Scientist: The target is a MafI family immunity protein from Pseudomonadota: MTEDQVPEFVDAIIATGCPISAVGHDIYVFAEIDLPDEDIDRVAAEIHAICERYGERDHLRLEIVAYLRSLGRFLDLPKDTVH

The starting design is a 94-residue minibinder: PPEPPRILVLLLMFSGPGGRWFLVLPVIENEDGSITVKIGKIYFEDGELIREILDEVPIDDALERIEELFSEIDDPEMIRVIKFLLRRKKKKLQ

Backbone model:
């Protein structure tokens, strides 16, 4: 995956319905899903398939976080992370 | 009709020597009001999804247990993120 594909990649993840969010500096998570336990496997498989389609290999984390923040998809860590 | 039990899932993606895997943390409010975490992982072998449940612990013990089970999770910011998200899930269930 190249840097210019990051918006397309993130939009595909968002389209699965999973709430992808940036957290802190360089981390993004698929958090705060109210799912039955059996749906977790399907969601993980969908994310994996999208990652394989785009060739995501953890090398564009900062770019993905930046794009998520530009969409307003982020969580602020507690004050002790600002110190 | 009664609503299903509340399960709030944390799903985090990692890269490792064996490829992509997910930390899967269903956070469950039990009948007695206690909150437990099923600590597990998802990975893929020959295109097949494998899910393993490694332990089930009270939520207040979950971070320490995750660190014991997953020594490759050593990034201090990731650990703070997991701690923060577990605290959020605990508050949301209470």
């Amino acid at each position: 995956m190249t840097e210019d594909q990051v918006p397309e990649f993130v939009d595909a993840i968002i389209a699965t319905g999973c709430p992808i969010s940036a957290v802190g500096h360089d981390i993004y998570v698929f958090a705060e899903i109210d799912l039955p336990d059996e749906d977790i496997d399907r969601v993980a498989a969908e994310i994996h398939a999208i990652c394989e389609r785009y060739g995501e290999r953890d090398h564009l984390r900062l770019e993905i976080v930046a794009y998520l923040r530009s969409l307003g998809r982020f969580l602020d860590l507690p004050k002790d992370t600002v110190h | 009709p009664p609503e299903p039990p509340r399960i709030l899932v944390l799903l985090l993606m990692f890269s490792g020597p064996g490829g992509r895997w997910f930390l899967v943390l269903p956070v469950i409010e039990n009948e007695d009001g206690s909150i437990t975490v099923k600590i597990g992982k998802i990975y893929f072998e020959d295109g097949e999804l494998i899910r393993e449940i490694l332990d089930e612990v009270p939520i207040d013990d979950a971070l320490e247990r995750i660190e014991e089970l997953f020594s490759e999770i050593d990034d201090p910011e990731m650990i703070r993120v997991i701690k923060f998200l577990l605290r959020r899930k605990k508050k949301k269930l209470q």

How does it sit?

Colleague: Its first strand pairs with the target's backbone at F30, E32 and I33. Its sheet covers the target helix around A44 and H48, and its second helix lies against target V23, I27 and the L75–P78 loop. All structures and binding changes here are computed, not measured.

Scientist: Binder L8 touches target D34, R20 pairs with target E52, V24 meets target I40, and F84 covers target V23 and that loop. Does L8R/R20Y/V24Y/F84Y hurt binding?

Colleague: Yes, predicted binding weakens. Y24 gains a hydrogen bond to target D37, but Y20 loses the salt bridge, Y84 covers less, and two interchain backbone bonds disappear. Those losses probably outweigh the gain.

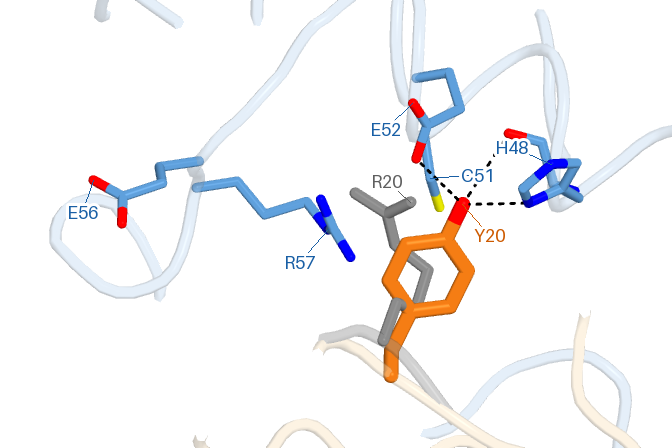
R20Y beside target H48 and E52, with the old side chain gray, the new orange and target residues blue. Dashes in these pictures mark polar contacts in a single prediction; the description keeps to bonds found in a majority of the models.

Scientist: Binder V9 pairs with target E32 and I33, while M13 touches target Y28, F30 and C51. Is V9T/M13P better, worse or the same?

Colleague: About the same in predicted binding, so the start remains the working design. T9 loses the backbone bonds and P13 loses target C51, but extra packing by binder L11 and F22 may compensate.

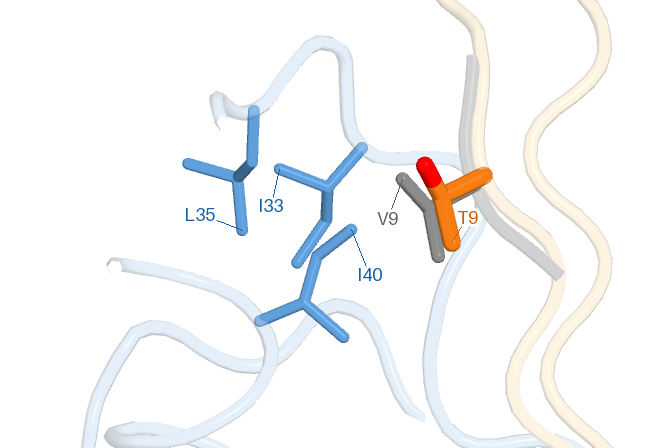
V9T near target I33 and I40.

Scientist: Besides M13, take binder L10 on target A31, F44 on target A45 and H48, and R88 paired with target E32. Does L10W/M13Q/F44M/R88N gain or lose affinity?

Colleague: It loses much predicted affinity. Q13 trades its packing for a hydrogen bond to target R57, M44 keeps only H48, and N88 has no steady partner. Lost packing and charge pairing probably both matter.

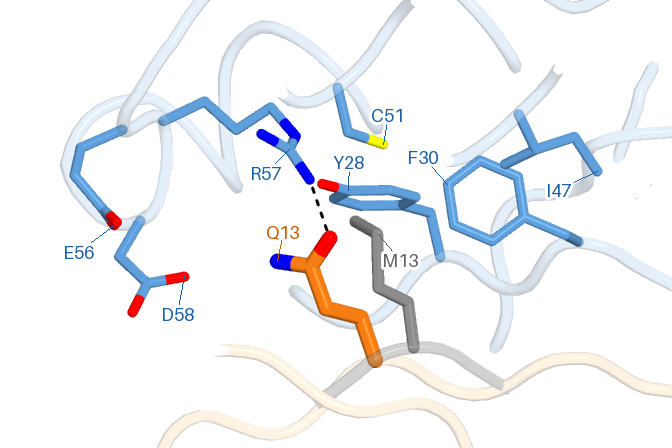
M13Q near target Y28, F30 and R57.

Scientist: Binder S15 only grazes target D58, and P26 hardly reaches target D37 and I40. Does S15N/P26K hurt binding?

Colleague: No, it is predicted to help, and this becomes the working design. N15 hydrogen-bonds to D58 and K26 forms a salt bridge with D37. Both plausibly suit these acidic partners, though their contributions can't be separated.

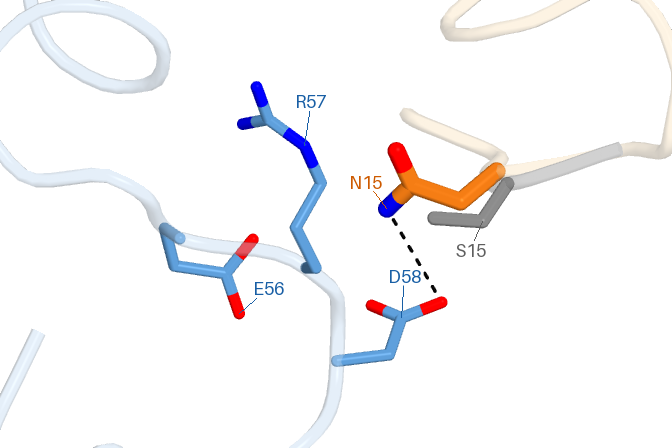
S15N beside target R57 and D58.

Scientist: Binder V9 rests on target I33 and I40, and K89 forms a salt bridge with target E32. How does V9T/K89L compare?

Colleague: Better in predicted binding, so both replacements carry forward. T9 keeps the backbone bonds this time, while L89 and binder K92 lie against E32. The contacts don't clearly explain the gain.

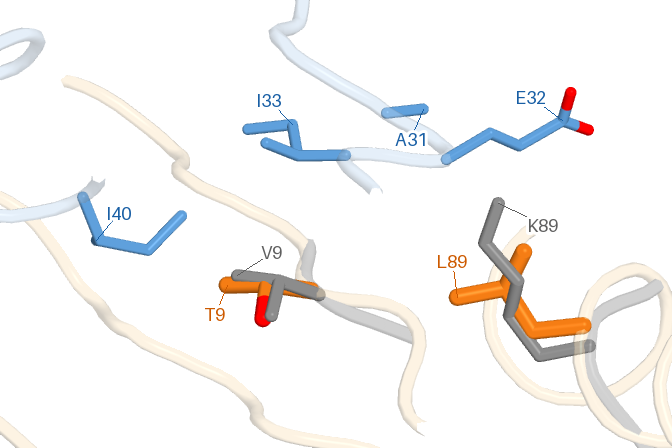
V9T/K89L around target E32, I33 and I40.

Scientist: Binder K26 and R51 pair with target D37 and D41, F44 covers the target helix, and F84 the loop. Does K26G/F44L/R51V/F84W gain or lose affinity?

Colleague: Computed affinity falls sharply. Both salt bridges vanish, L44 loses target A45, and W84 loses target V23. Leaving the acidic patch unpaired is probably part of the cost.

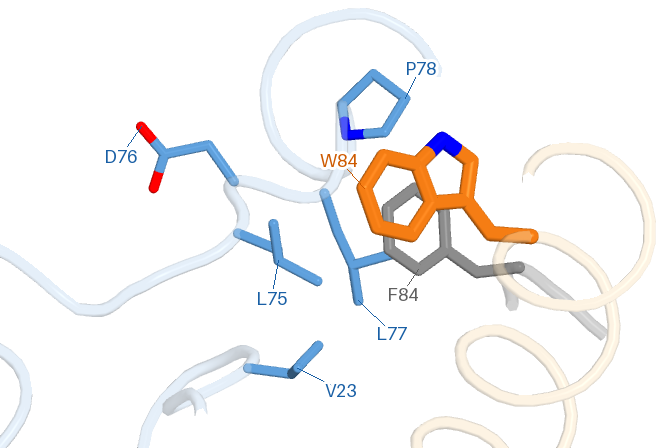
F84W near target V23, L75, L77 and P78.

Scientist: Binder L11 nestles against target F30, I33 and I40, and E77 touches target I27 near the like-charged D26. Does L11S/E77Q hurt binding?

Colleague: Yes, predicted binding suffers greatly. Q77 hydrogen-bonds to D26, but S11 retains only F30, and binder N15 loses its hydrogen bond. Serine seems too small and polar for that hydrophobic patch.

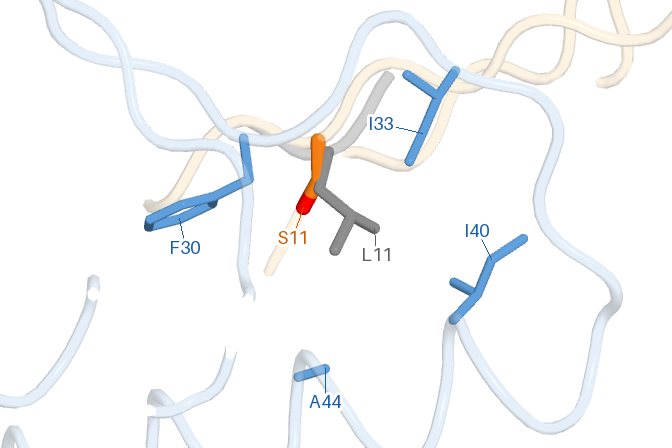
L11S beside target F30, I33 and I40.

Scientist: Binder L12 touches target V29, while binder D61 has no steady target contact. Is L12M/D61N better, worse or the same?

Colleague: Essentially the same in predicted binding, so the working design stays. M12 still meets V29 and N61 gains no partner, suggesting that either hydrophobic side chain serves at 12.

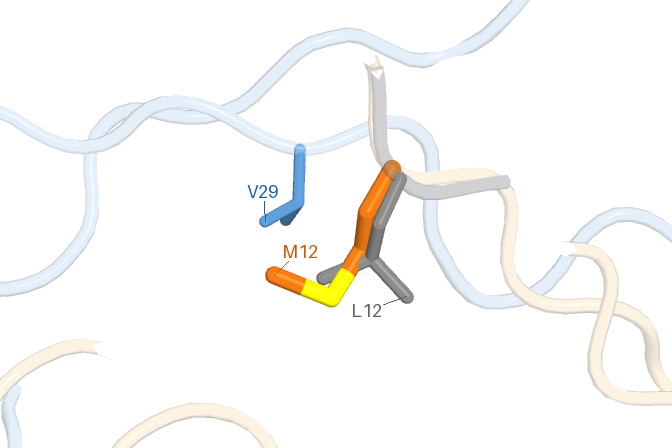
L12M against target V29.

Scientist: Binder F84 spans target V23, L75, L77 and P78, and K92 pairs with target E32. Does F84M/K92Y gain or lose affinity?

Colleague: It is predicted to lose a great deal. M84 reaches only P78, and Y92 lets go of E32. Methionine may lack the breadth of the ring, and tyrosine cannot supply lysine's charge.

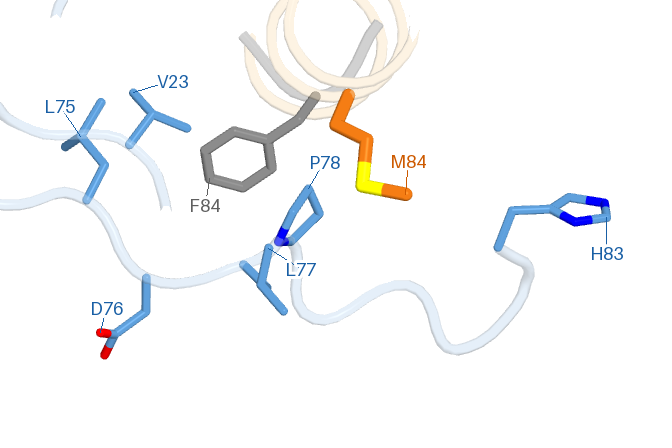
F84M near target V23, L75 and P78.

Scientist: Next to loop-covering F84, binder L85 touches target V29. Does F84V/L85E hurt binding?

Colleague: Yes, modelled binding is far weaker. Both new residues only skim the target. Valine is probably too short, and glutamate poorly suited to this nonpolar surface.

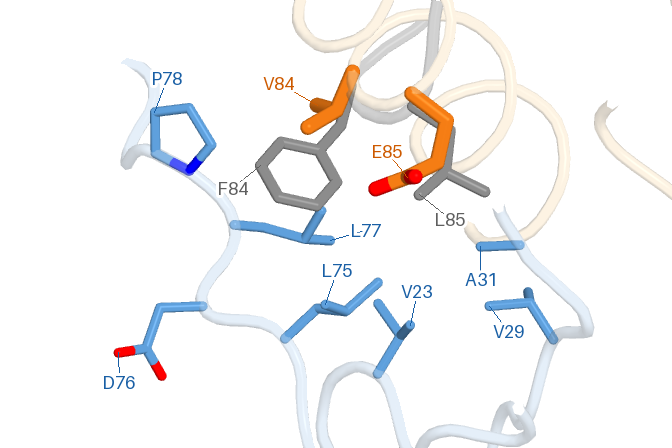
F84V/L85E near target V29, L75 and L77.

Scientist: Binder M13 lies against target Y28 and C51, and N15 hydrogen-bonds to target D58. Where does M13L/N15P stand?

Colleague: Far worse in predicted binding. L13 makes only glancing contact, and P15 has no steady partner. Branched leucine may lack methionine's reach, while proline has no side-chain amide to offer D58.

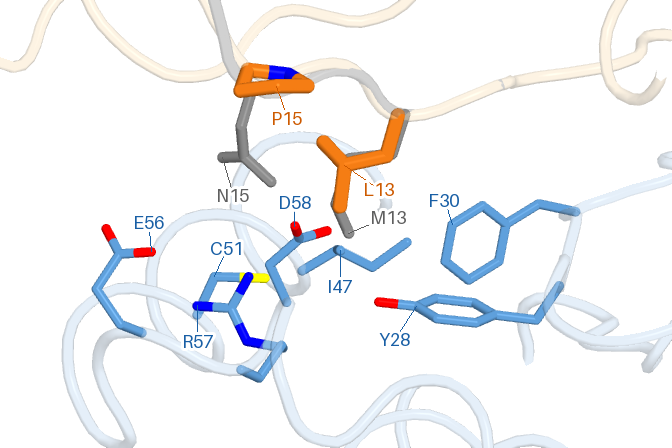
M13L/N15P near target Y28, C51 and D58.

Scientist: Binder L10 touches target A31, M78 touches target I27, and I59 has no steady partner. Binder R20 contacts target H48, C51, E52 and E56, close to R57. Does L10A/R20I/I59V/M78E gain or lose affinity?

Colleague: It gains predicted affinity and becomes the working design. A10 and E78 keep their partners, and I20 stays on H48 and C51 without arginine's polar bonds. Binder M13 and F22 gain target F30. Removing repulsion from R57 may help, but the earlier candidate containing R20Y also removes that charge and fares worse, so no replacement earns sole credit.

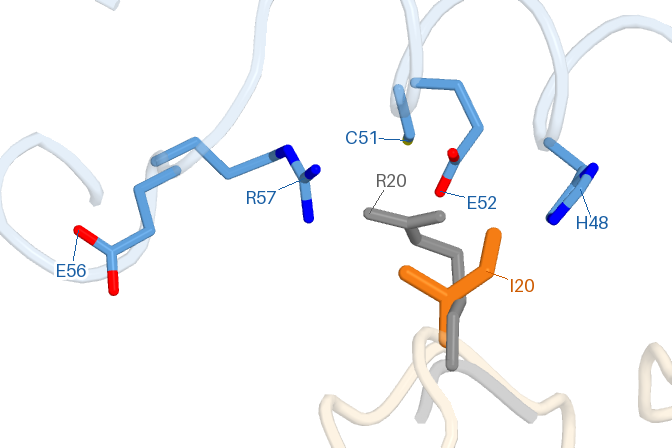
R20I beside target H48, C51 and R57.

Scientist: Binder M13 now touches target Y28, F30 and C51, and R88 contacts target E32 and L75. Does M13W/R88K hurt binding?

Colleague: Yes, the predicted loss is large. W13 reaches more residues, including target F9, I13 and I20, but two interchain backbone bonds break and K88 disengages. The bulky ring may pry the strands apart.

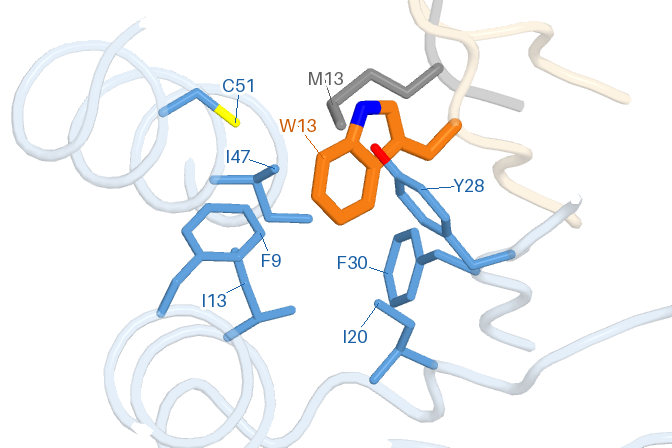
M13W among target F9, I13, I20, Y28 and F30.

Scientist: Binder E77 hydrogen-bonds to the backbone of target H25, and F84 covers the loop. Is E77L/F84I better, worse or the same?

Colleague: Much worse, by prediction. L77 retains only target I27, and I84 only target L77. Strand pairing also frays. Hydrophobicity alone seems insufficient at these sites.

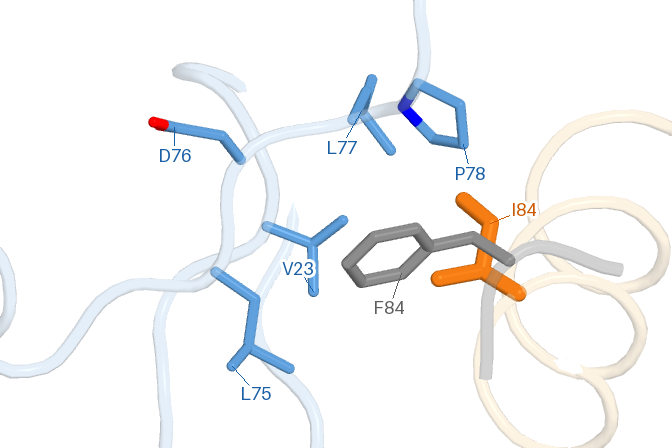
F84I near target V23, L77 and P78.

Scientist: Binder F22 sits on target F30, A44 and I47, and E77 on target H25 and I27. Does F22E/E77W gain or lose affinity?

Colleague: Expected affinity drops steeply. E22 has no steady contact, W77 meets target V23, G24 and L77, and the binder shifts, changing its strand pairing. A charge facing that hydrophobic patch, tryptophan's bulk, or both could be responsible.

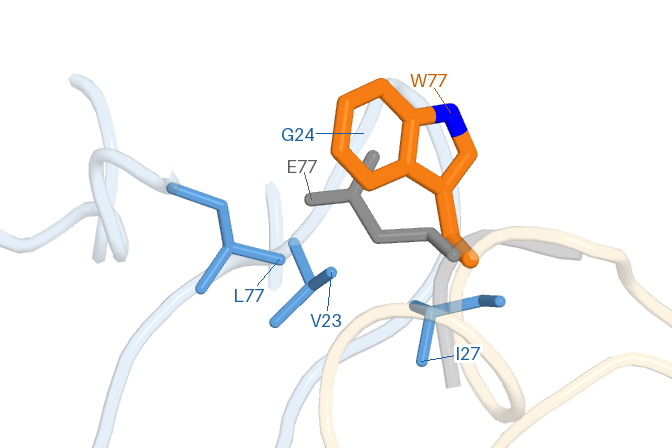
E77W near target V23, G24 and L77, with the old binder overlaid on the new pose.

Scientist: Binder L8 touches target D34, and F84 still spans target V23 and the loop. Does L8K/F84N hurt binding?

Colleague: Yes, predicted binding is weaker. K8 scarcely reaches D34 despite their opposite charges. N84 hydrogen-bonds to the backbone of target P78 but covers less surface, probably a poor trade.

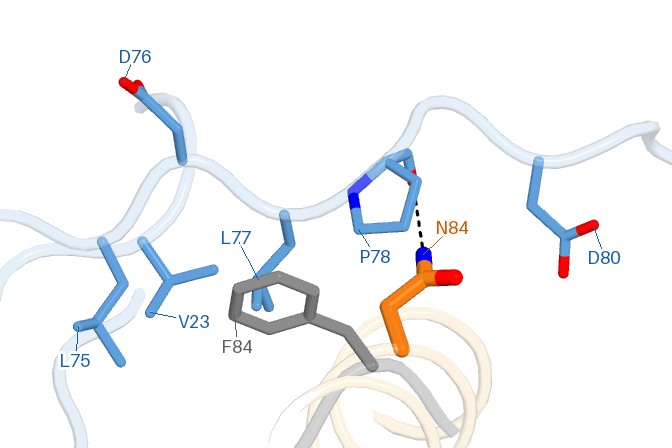
F84N beside target L77 and P78.

Scientist: Which design is best overall?

Colleague: The one carrying V9T/L10A/S15N/R20I/P26K/I59V/M78E/K89L. Its interface is confidently modelled, and its predicted binding is far better than the start's: PPEPPRILTALLMFNGPGGIWFLVLKVIENEDGSITVKIGKIYFEDGELIREILDEVPVDDALERIEELFSEIDDPEEIRVIKFLLRRLKKKLQ

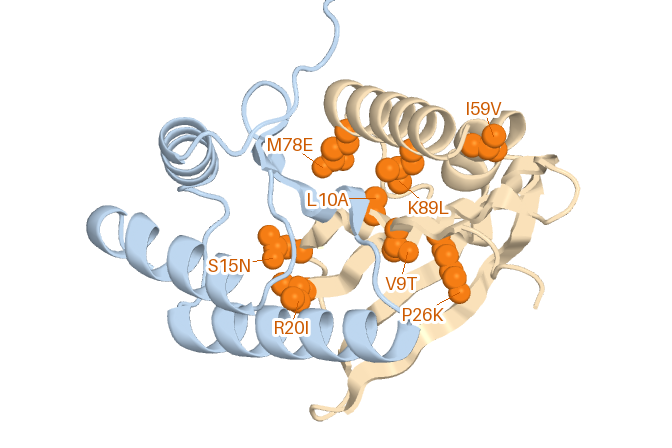
The final complex, with the target pale blue, the binder pale orange and side chains changed from the start as orange spheres.

Scientist: What does this target want from a binder?

Colleague: The predictions favor backbone pairing from binder positions 9 and 11 to target F30, E32 and I33, surrounded by hydrophobic packing from binder L11, M13, F22 and F44. They favor phenylalanine at 84 against the target loop: every candidate replacing it fares worse, though always alongside other replacements.

Around that core, they favor binder K26 and R51 against target D37 and D41, binder R88 and K92 against target E32, and binder N15 hydrogen-bonding to target R57 and D58. Binder positions 20 and 89 can be hydrophobic, so not every salt bridge is needed. The predictions argue against shrinking the central packing residues, putting acids at 22 or 85, and adding bulk at the expense of strand pairing.